# A nanobody against Immunity protein 53

A tryptophan sits in one strand of Immunity protein 53, from Bacteroidota, in a site that mixes aromatic rings with acidic side chains.

The target, possibly one domain of the protein: MNQGTEERLKEYSWHDCPVYSFKFDDNFSLDIDYILEWKLEKGNSYKYLIAPASLEFIEVTALKINIETSFVNGFEIDRIEYSNGTWGIYLQEGKIEFKAKDFLQKIRKDPIWKTNQFLSEIERN

The starting nanobody: QVQLVESGGALVQPGGSLRLSCAASGFIVSSVSMRWYRQAPGKEREWVAGMRAIGGSTSYEDSVKGRFTISRDDARNTVYLQMNSLKPEDTAVYYCNVRLPEEYWGQGTQVTVSS

Predicted starting complex, target first:
Amino acid sequence: MNQGTEERLKEYSWHDCPVYSFKFDDNFSLDIDYILEWKLEKGNSYKYLIAPASLEFIEVTALKINIETSFVNGFEIDRIEYSNGTWGIYLQEGKIEFKAKDFLQKIRKDPIWKTNQFLSEIERN
Amino acid sequence: QVQLVESGGALVQPGGSLRLSCAASGFIVSSVSMRWYRQAPGKEREWVAGMRAIGGSTSYEDSVKGRFTISRDDARNTVYLQMNSLKPEDTAVYYCNVRLPEEYWGQGTQVTVSS
């Protein structure tokens, strides 16, 4: 079933997802910890269902990366914006802007429940 | 049931210092990204500082770099903003922020920098 890019975007929420790498291959992609679910637990604490994911952008052109930081200790997505083929990935440390035909996110491992919004290196691999 | 309560705002002279506190309940501050925003009269709310869940990495808006420090006390489930070398343009209501998955704000604490 084909859905428009803008409709499929409504199925995703990327805020606070850690970014571990940017990859330039056939596509432009990010390796992230994707938070699939937030669950309020007894005792008023949250836990999070998280999986490692590859977020890929198809047929990327006009790529601009503007990121400035004194330390690199893990980036996190603030938001991803899309309008008529133009994309913006916004971080507190800057932004990545480009044109792309579409996106695709692939979950790499079964999700696990965590009390943190991120995975360890072992859990990611 | 998420709650953020800011405190520590005051009237201070230029060059002075303040430490703001954000007491959190309903989640663990060390497990999420925490943020400070501010809103000056007649202006849009703007991001000031953030602390990442992973690694506790911190980042700052350009105009406060070197003057403000975000930190946390995990035992008290509290986030702080240490503000040094305060300037009149730092006058604003300061807000603590988290997203779970919805966005939550505290009530804010007023900082006024005036001679």

All structures and binding changes here are computed, not measured. Numbering is sequential along each chain, without an antibody scheme. Each step alters the template, the best design so far.

## Isoleucine 54 to arginine, tyrosine 104 to tryptophan

Binder Ile54, in CDR2, rests against target Phe118; Tyr104, in CDR3, has no lasting contact. Put simply, the pair is predicted to make the binder stick more tightly, and both enter the template.

Arg54 keeps Phe118, adds target Tyr20 and hydrogen-bonds to the target's Val19 backbone, while Trp104 finds no steady partner. Neither swap can be credited separately.

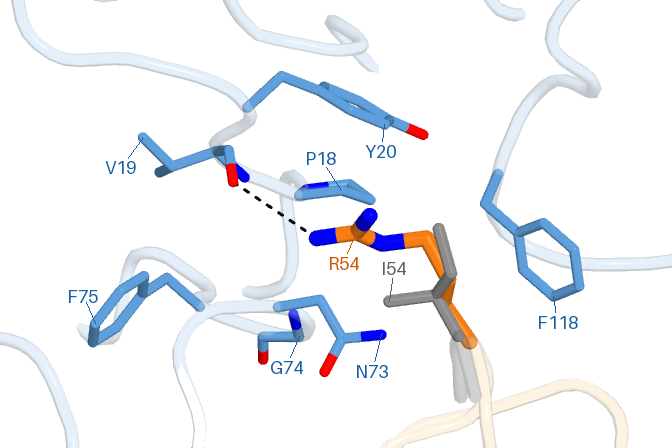
Isoleucine 54 (gray) to arginine (orange), near target Val19, Tyr20 and Phe118 (blue). Only one of the repeated predictions is pictured each time, with dashes for its possible hydrogen bonds; a bond that most other predictions lack is treated as absent in the text.

## Arginine 54 to tryptophan

This step replaces the binder arginine lying against target Val19, Tyr20 and Phe118. Per the model, the swap probably impairs recognition, so Arg54 stays.

No reliable pose emerges. A broad, rigid ring may fit poorly among the target's own rings.

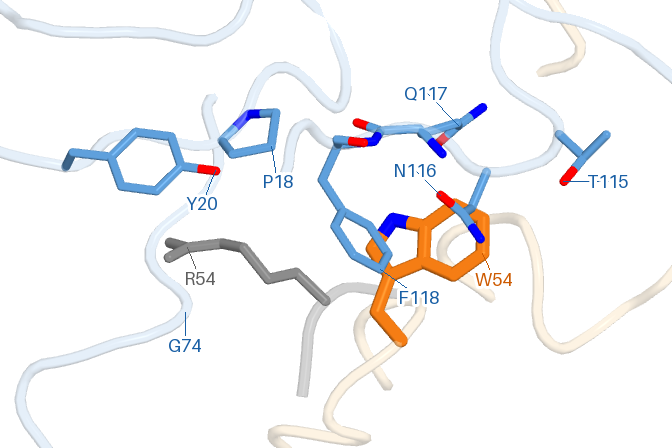
Arginine 54 to tryptophan, laid onto the earlier pose near target Tyr20 and Phe118.

## Isoleucine 28 to leucine, leucine 100 to glutamate

Binder Ile28, in CDR1, grazes target Asn44 and Ser45; Leu100, in CDR3, lies against target Tyr46 and Tyr48. The variant's predicted affinity probably sinks below the template's, and both swaps are dropped.

Its placement is uncertain. Burying a charge against two aromatic rings is plausibly costly, though Leu28 may contribute.

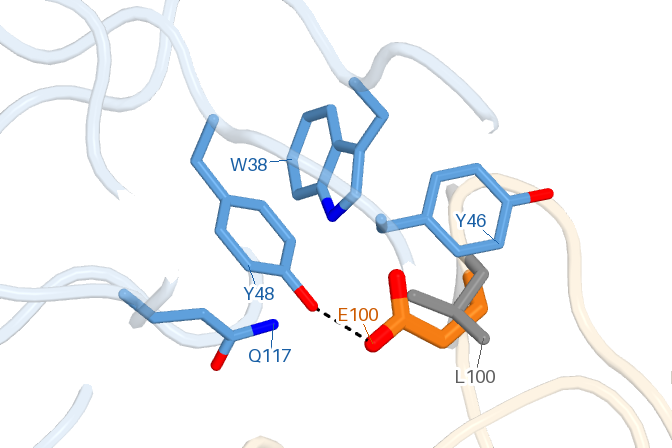
Leucine 100 to glutamate, near target Tyr46 and Tyr48.

## Valine 32 to alanine, arginine 35 to histidine

In CDR1, binder Val32 touches target Gln117, and Arg35 forms a salt bridge with target Asp16. The pair is predicted to make the binder stick far less tightly, and is discarded.

The binder has no convincing pose. Both side chains shorten and histidine is mostly uncharged, so lost packing or lost charge could be responsible.

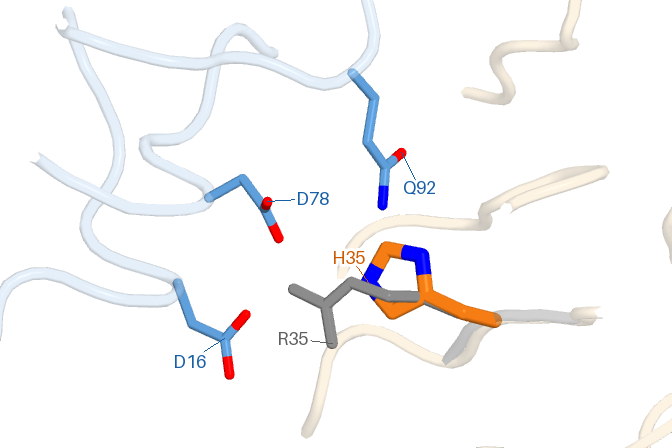
Arginine 35 to histidine, laid onto the earlier pose near target Asp16, Asp78 and Gln92.

## Serine 31 to phenylalanine, arginine 35 to histidine

Binder Ser31, in CDR1, touches target Asn116 and hydrogen-bonds to the backbones of Thr115 and Gln117; Arg35 pairs with target Asp16. Per the model, these swaps probably impair recognition severely, and neither is kept.

Again the pose is unresolved. Phenylalanine may crowd the target loop, but the two large losses also share His35.

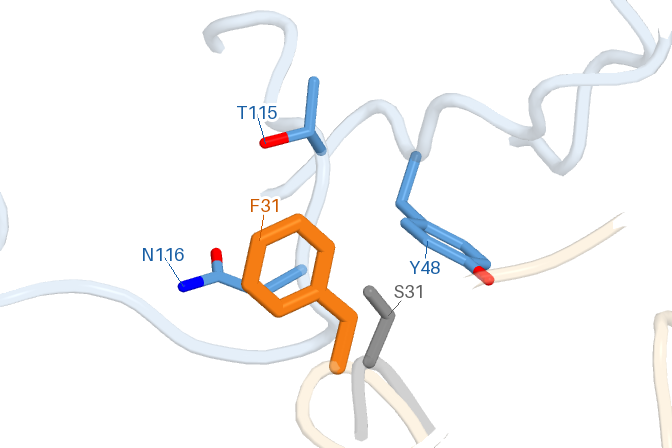
Serine 31 to phenylalanine, near target Thr115 and Asn116.

## Proline 101 to arginine

Binder Pro101, in CDR3, leans on target Trp38 and bonds through its backbone to target His15. The variant's predicted affinity probably rises above the template's, so Arg101 is adopted.

Arginine still covers Trp38 and now hydrogen-bonds to its backbone. Binder Leu100 takes over the His15 bond, Arg99 gains a salt bridge to target Asp16, and Trp47 bonds to target Gln92. A long, flexible side chain likely suits both the ring and its polar surroundings.

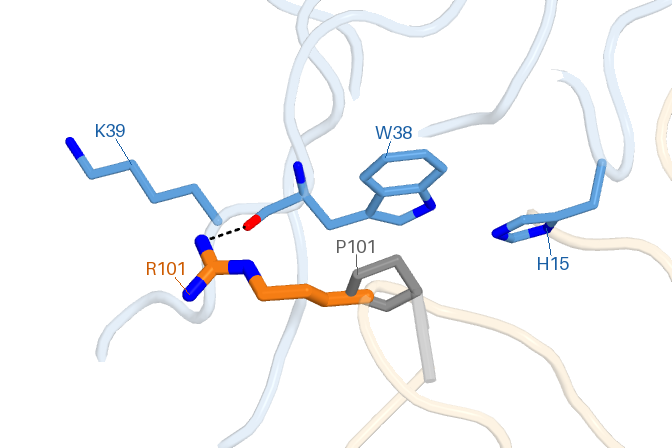
Proline 101 to arginine, near target His15, Trp38 and Lys39.

## Arginine 35 to histidine, arginine 99 to aspartate

Binder Arg35 pairs with target Asp16, while Arg99, in CDR3, bridges target Asp16 and Asp78 and touches His15. Put simply, modelled binding becomes far weaker, and both arginines stay.

No dependable pose is found. Aspartate would probably repel the target's acids, although His35 obscures its share of the loss.

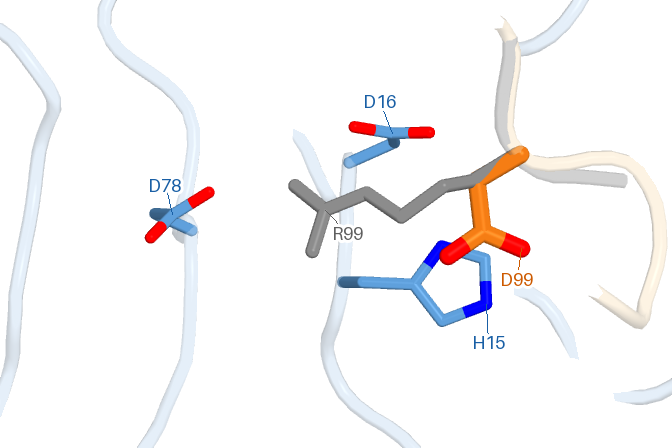
Arginine 99 to aspartate, laid onto the earlier pose near target His15, Asp16 and Asp78.

## Serine 59 to arginine

Binder Ser59, in CDR2, hydrogen-bonds to target Gln92 and Glu93. Per the model, arginine probably impairs recognition, so serine remains.

Arg59 only brushes those residues, and binder Trp47 and Arg52 lose contacts with Gln92. Despite its complementary charge, arginine seems too long for these close bonds.

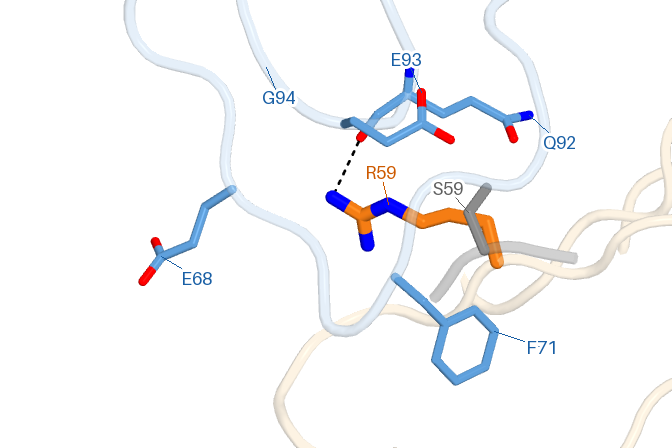
Serine 59 to arginine, near target Gln92 and Glu93.

## Serine 31 to glycine, glycine 50 to isoleucine

Binder Ser31 meets target Thr115, Asn116 and Gln117; Gly50, in CDR2, scarcely reaches target Gln92. The variant's predicted affinity probably exceeds the template's, and both swaps carry forward.

Gly31 retains only the backbone bond to Gln117, while Ile50 settles against Gln92. Binder Arg52 loses target Glu76 and Gln92, and Ser57 loses its bond to target Asn73. Filling space at position 50 may outweigh these losses, but neither swap is isolated.

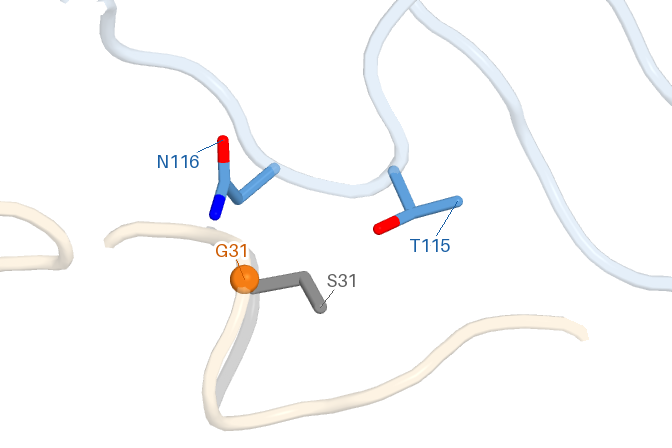
Serine 31 to glycine, near target Thr115 and Asn116.

## Arginine 52 to histidine

Binder Arg52, in CDR2, touches target Phe71 and Glu76, bonds to the Gly74 backbone and forms a salt bridge with Glu93. Histidine is predicted to make the binder stick more tightly, and joins the template.

His52 keeps the packing and backbone bond, and hydrogen-bonds to both glutamates. Binder Arg35 now engages target Glu76 and Gln92, and Gly26 bonds to target Tyr46, though Trp47 and Leu100 each lose a bond. The compact ring may leave room for Arg35.

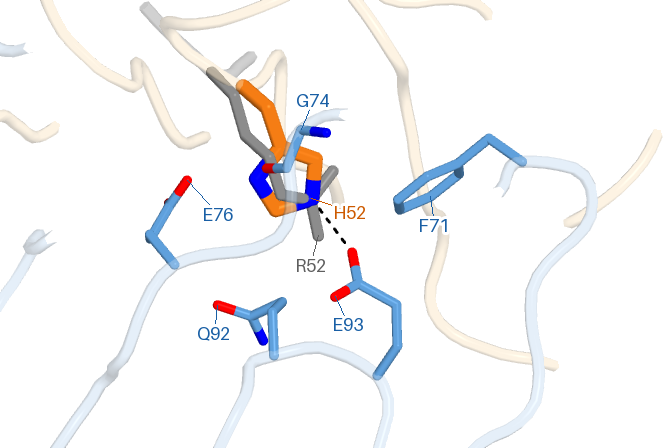
Arginine 52 to histidine, near target Phe71, Gly74, Glu76 and Glu93.

## Glycine 26 to asparagine

Binder Gly26, in CDR1, shares a backbone hydrogen bond with target Tyr46. Per the model, asparagine probably leaves recognition intact, and the template is unchanged.

Asn26 merely skims target Leu40, Asn44, Ser45 and Tyr46, suggesting that the backbone bond is dispensable.

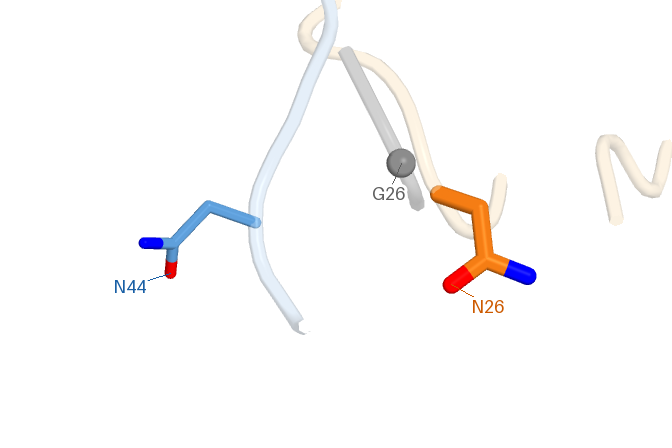
Glycine 26 to asparagine, near target Asn44.

## Glycine 31 to leucine

Binder Gly31 bonds backbone to backbone with target Gln117. The variant's predicted affinity probably sinks far below the template's, so glycine stays.

Leu31 touches target Asn116, but the backbone bond disappears. Binder Gly26, Val32 and Ala53 also lose target Tyr46, Tyr48 and Phe118, respectively. Bulk here likely pushes the surfaces apart.

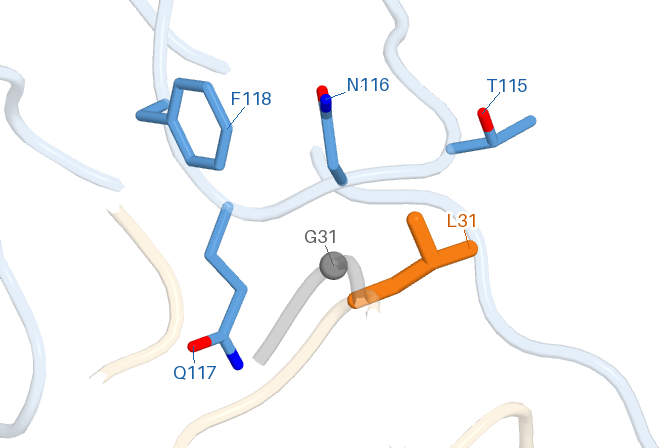
Glycine 31 to leucine, near target Asn116 and Gln117.

## Arginine 35 to histidine

Binder Arg35 now forms a salt bridge with target Glu76 and a hydrogen bond with Gln92. Put simply, this swap alone is predicted to loosen binding greatly, and it is rejected.

His35 holds no stable contact, and the pose shifts. Arginine's reach and charge appear to anchor the binder, which could account for the earlier losses involving His35.

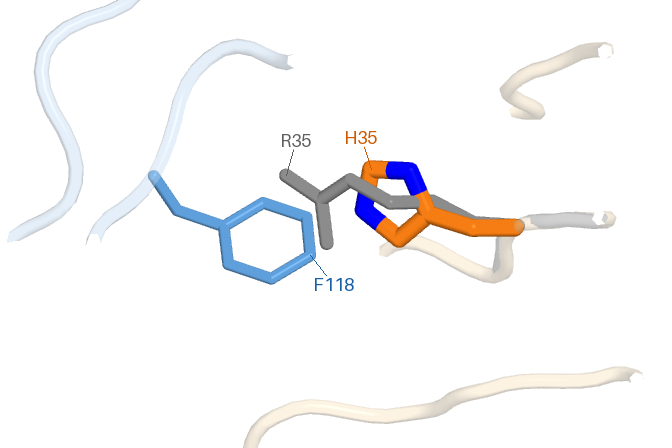
Arginine 35 to histidine, with the old binder laid onto the new pose near target Phe118.

## Valine 32 to histidine

Binder Val32 nestles against target Tyr48 and Gln117. Per the model, histidine probably impairs recognition, so valine remains.

His32 keeps both contacts and hydrogen-bonds to Tyr48, and binder Arg99 gains a bond to Gln117. However, binder Leu100 loses Tyr48, and Arg101 loses its bond to target Trp38. The larger ring may displace CDR3.

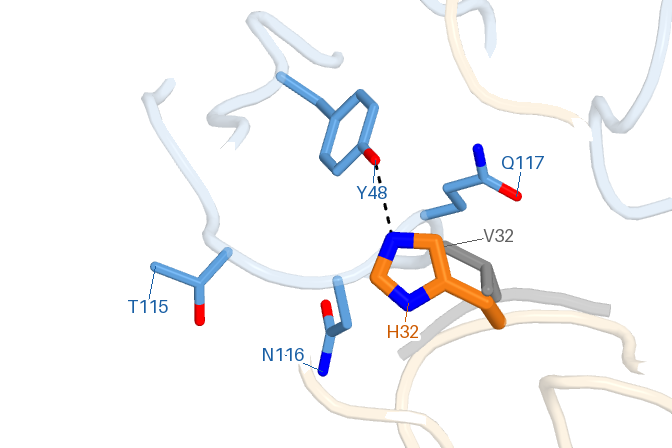
Valine 32 to histidine, near target Tyr48 and Gln117.

## Arginine 54 to isoleucine

Binder Arg54 bonds to the target's Val19 backbone and touches Tyr20, Gly74 and Phe118. With isoleucine restored, predicted affinity probably stays level, and the template keeps arginine.

Ile54 trades the bond for packing on target Pro18, with minor contact changes elsewhere. Either side chain apparently covers this patch, so the first step's gain cannot simply be assigned to arginine.

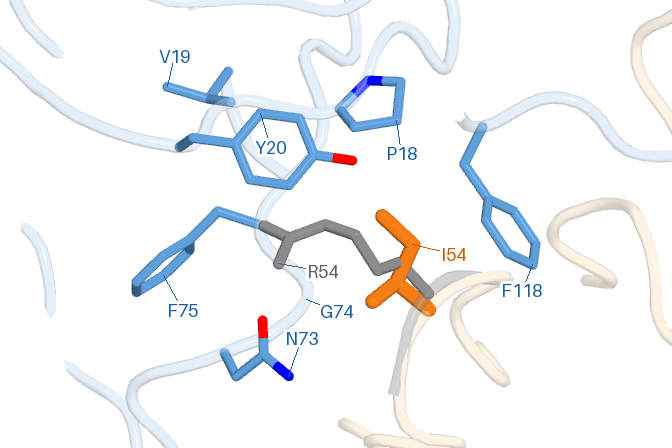
Arginine 54 to isoleucine, near target Pro18, Val19, Tyr20 and Phe118.

## Leucine 100 to phenylalanine

Binder Leu100 lies against target Tyr46 and Tyr48. Phenylalanine is predicted to make the binder stick far less tightly, so leucine stays.

No trustworthy pose results. Both residues are hydrophobic, so leucine's size and shape probably matter too.

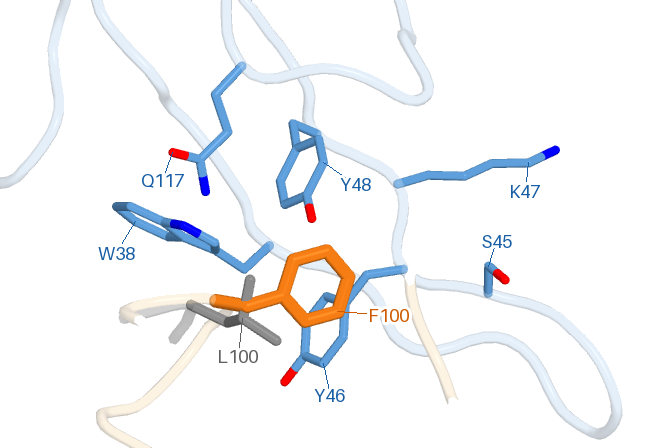
Leucine 100 to phenylalanine, laid onto the earlier pose near target Tyr46 and Tyr48.

## The resulting design

The best design carries Gly31, Ile50, His52, Arg54, Arg101 and Trp104. It is predicted to bind far better than the start, with a confidently modelled interface.

Its sequence: QVQLVESGGALVQPGGSLRLSCAASGFIVSGVSMRWYRQAPGKEREWVAIMHARGGSTSYEDSVKGRFTISRDDARNTVYLQMNSLKPEDTAVYYCNVRLREEWWGQGTQVTVSS

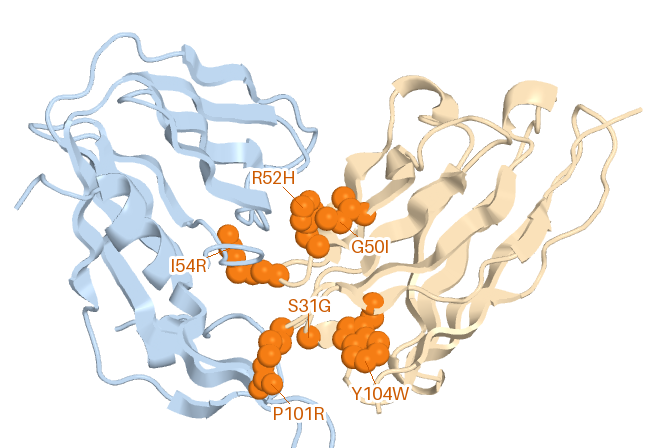
The final complex, with the target pale blue, the binder pale orange and changed side chains as orange spheres.

## What this target wants

The predictions favor long, positive side chains facing the target's acids: binder Arg35 at Glu76 and, on less direct evidence, Arg99 at Asp16 and Asp78. Around target Glu93, they prefer compact hydrogen bonders, binder His52 and Ser59, to arginine.

At the target's aromatic rings, they favor binder Arg101 on Trp38, modest hydrophobic Val32 and Leu100 at the Tyr46 and Tyr48 patch, and arginine or isoleucine at binder position 54 on Tyr20 and Phe118. A small residue at binder position 31 preserves the backbone bond to target Gln117, and binder Ile50 may help by packing against target Gln92.

On the binder, the predictions argue against histidine at 35, bulk at 31 or 59, and large rings at 32, 54 or 100. Acids at 99 and 100 are also suspect, though neither is tested alone.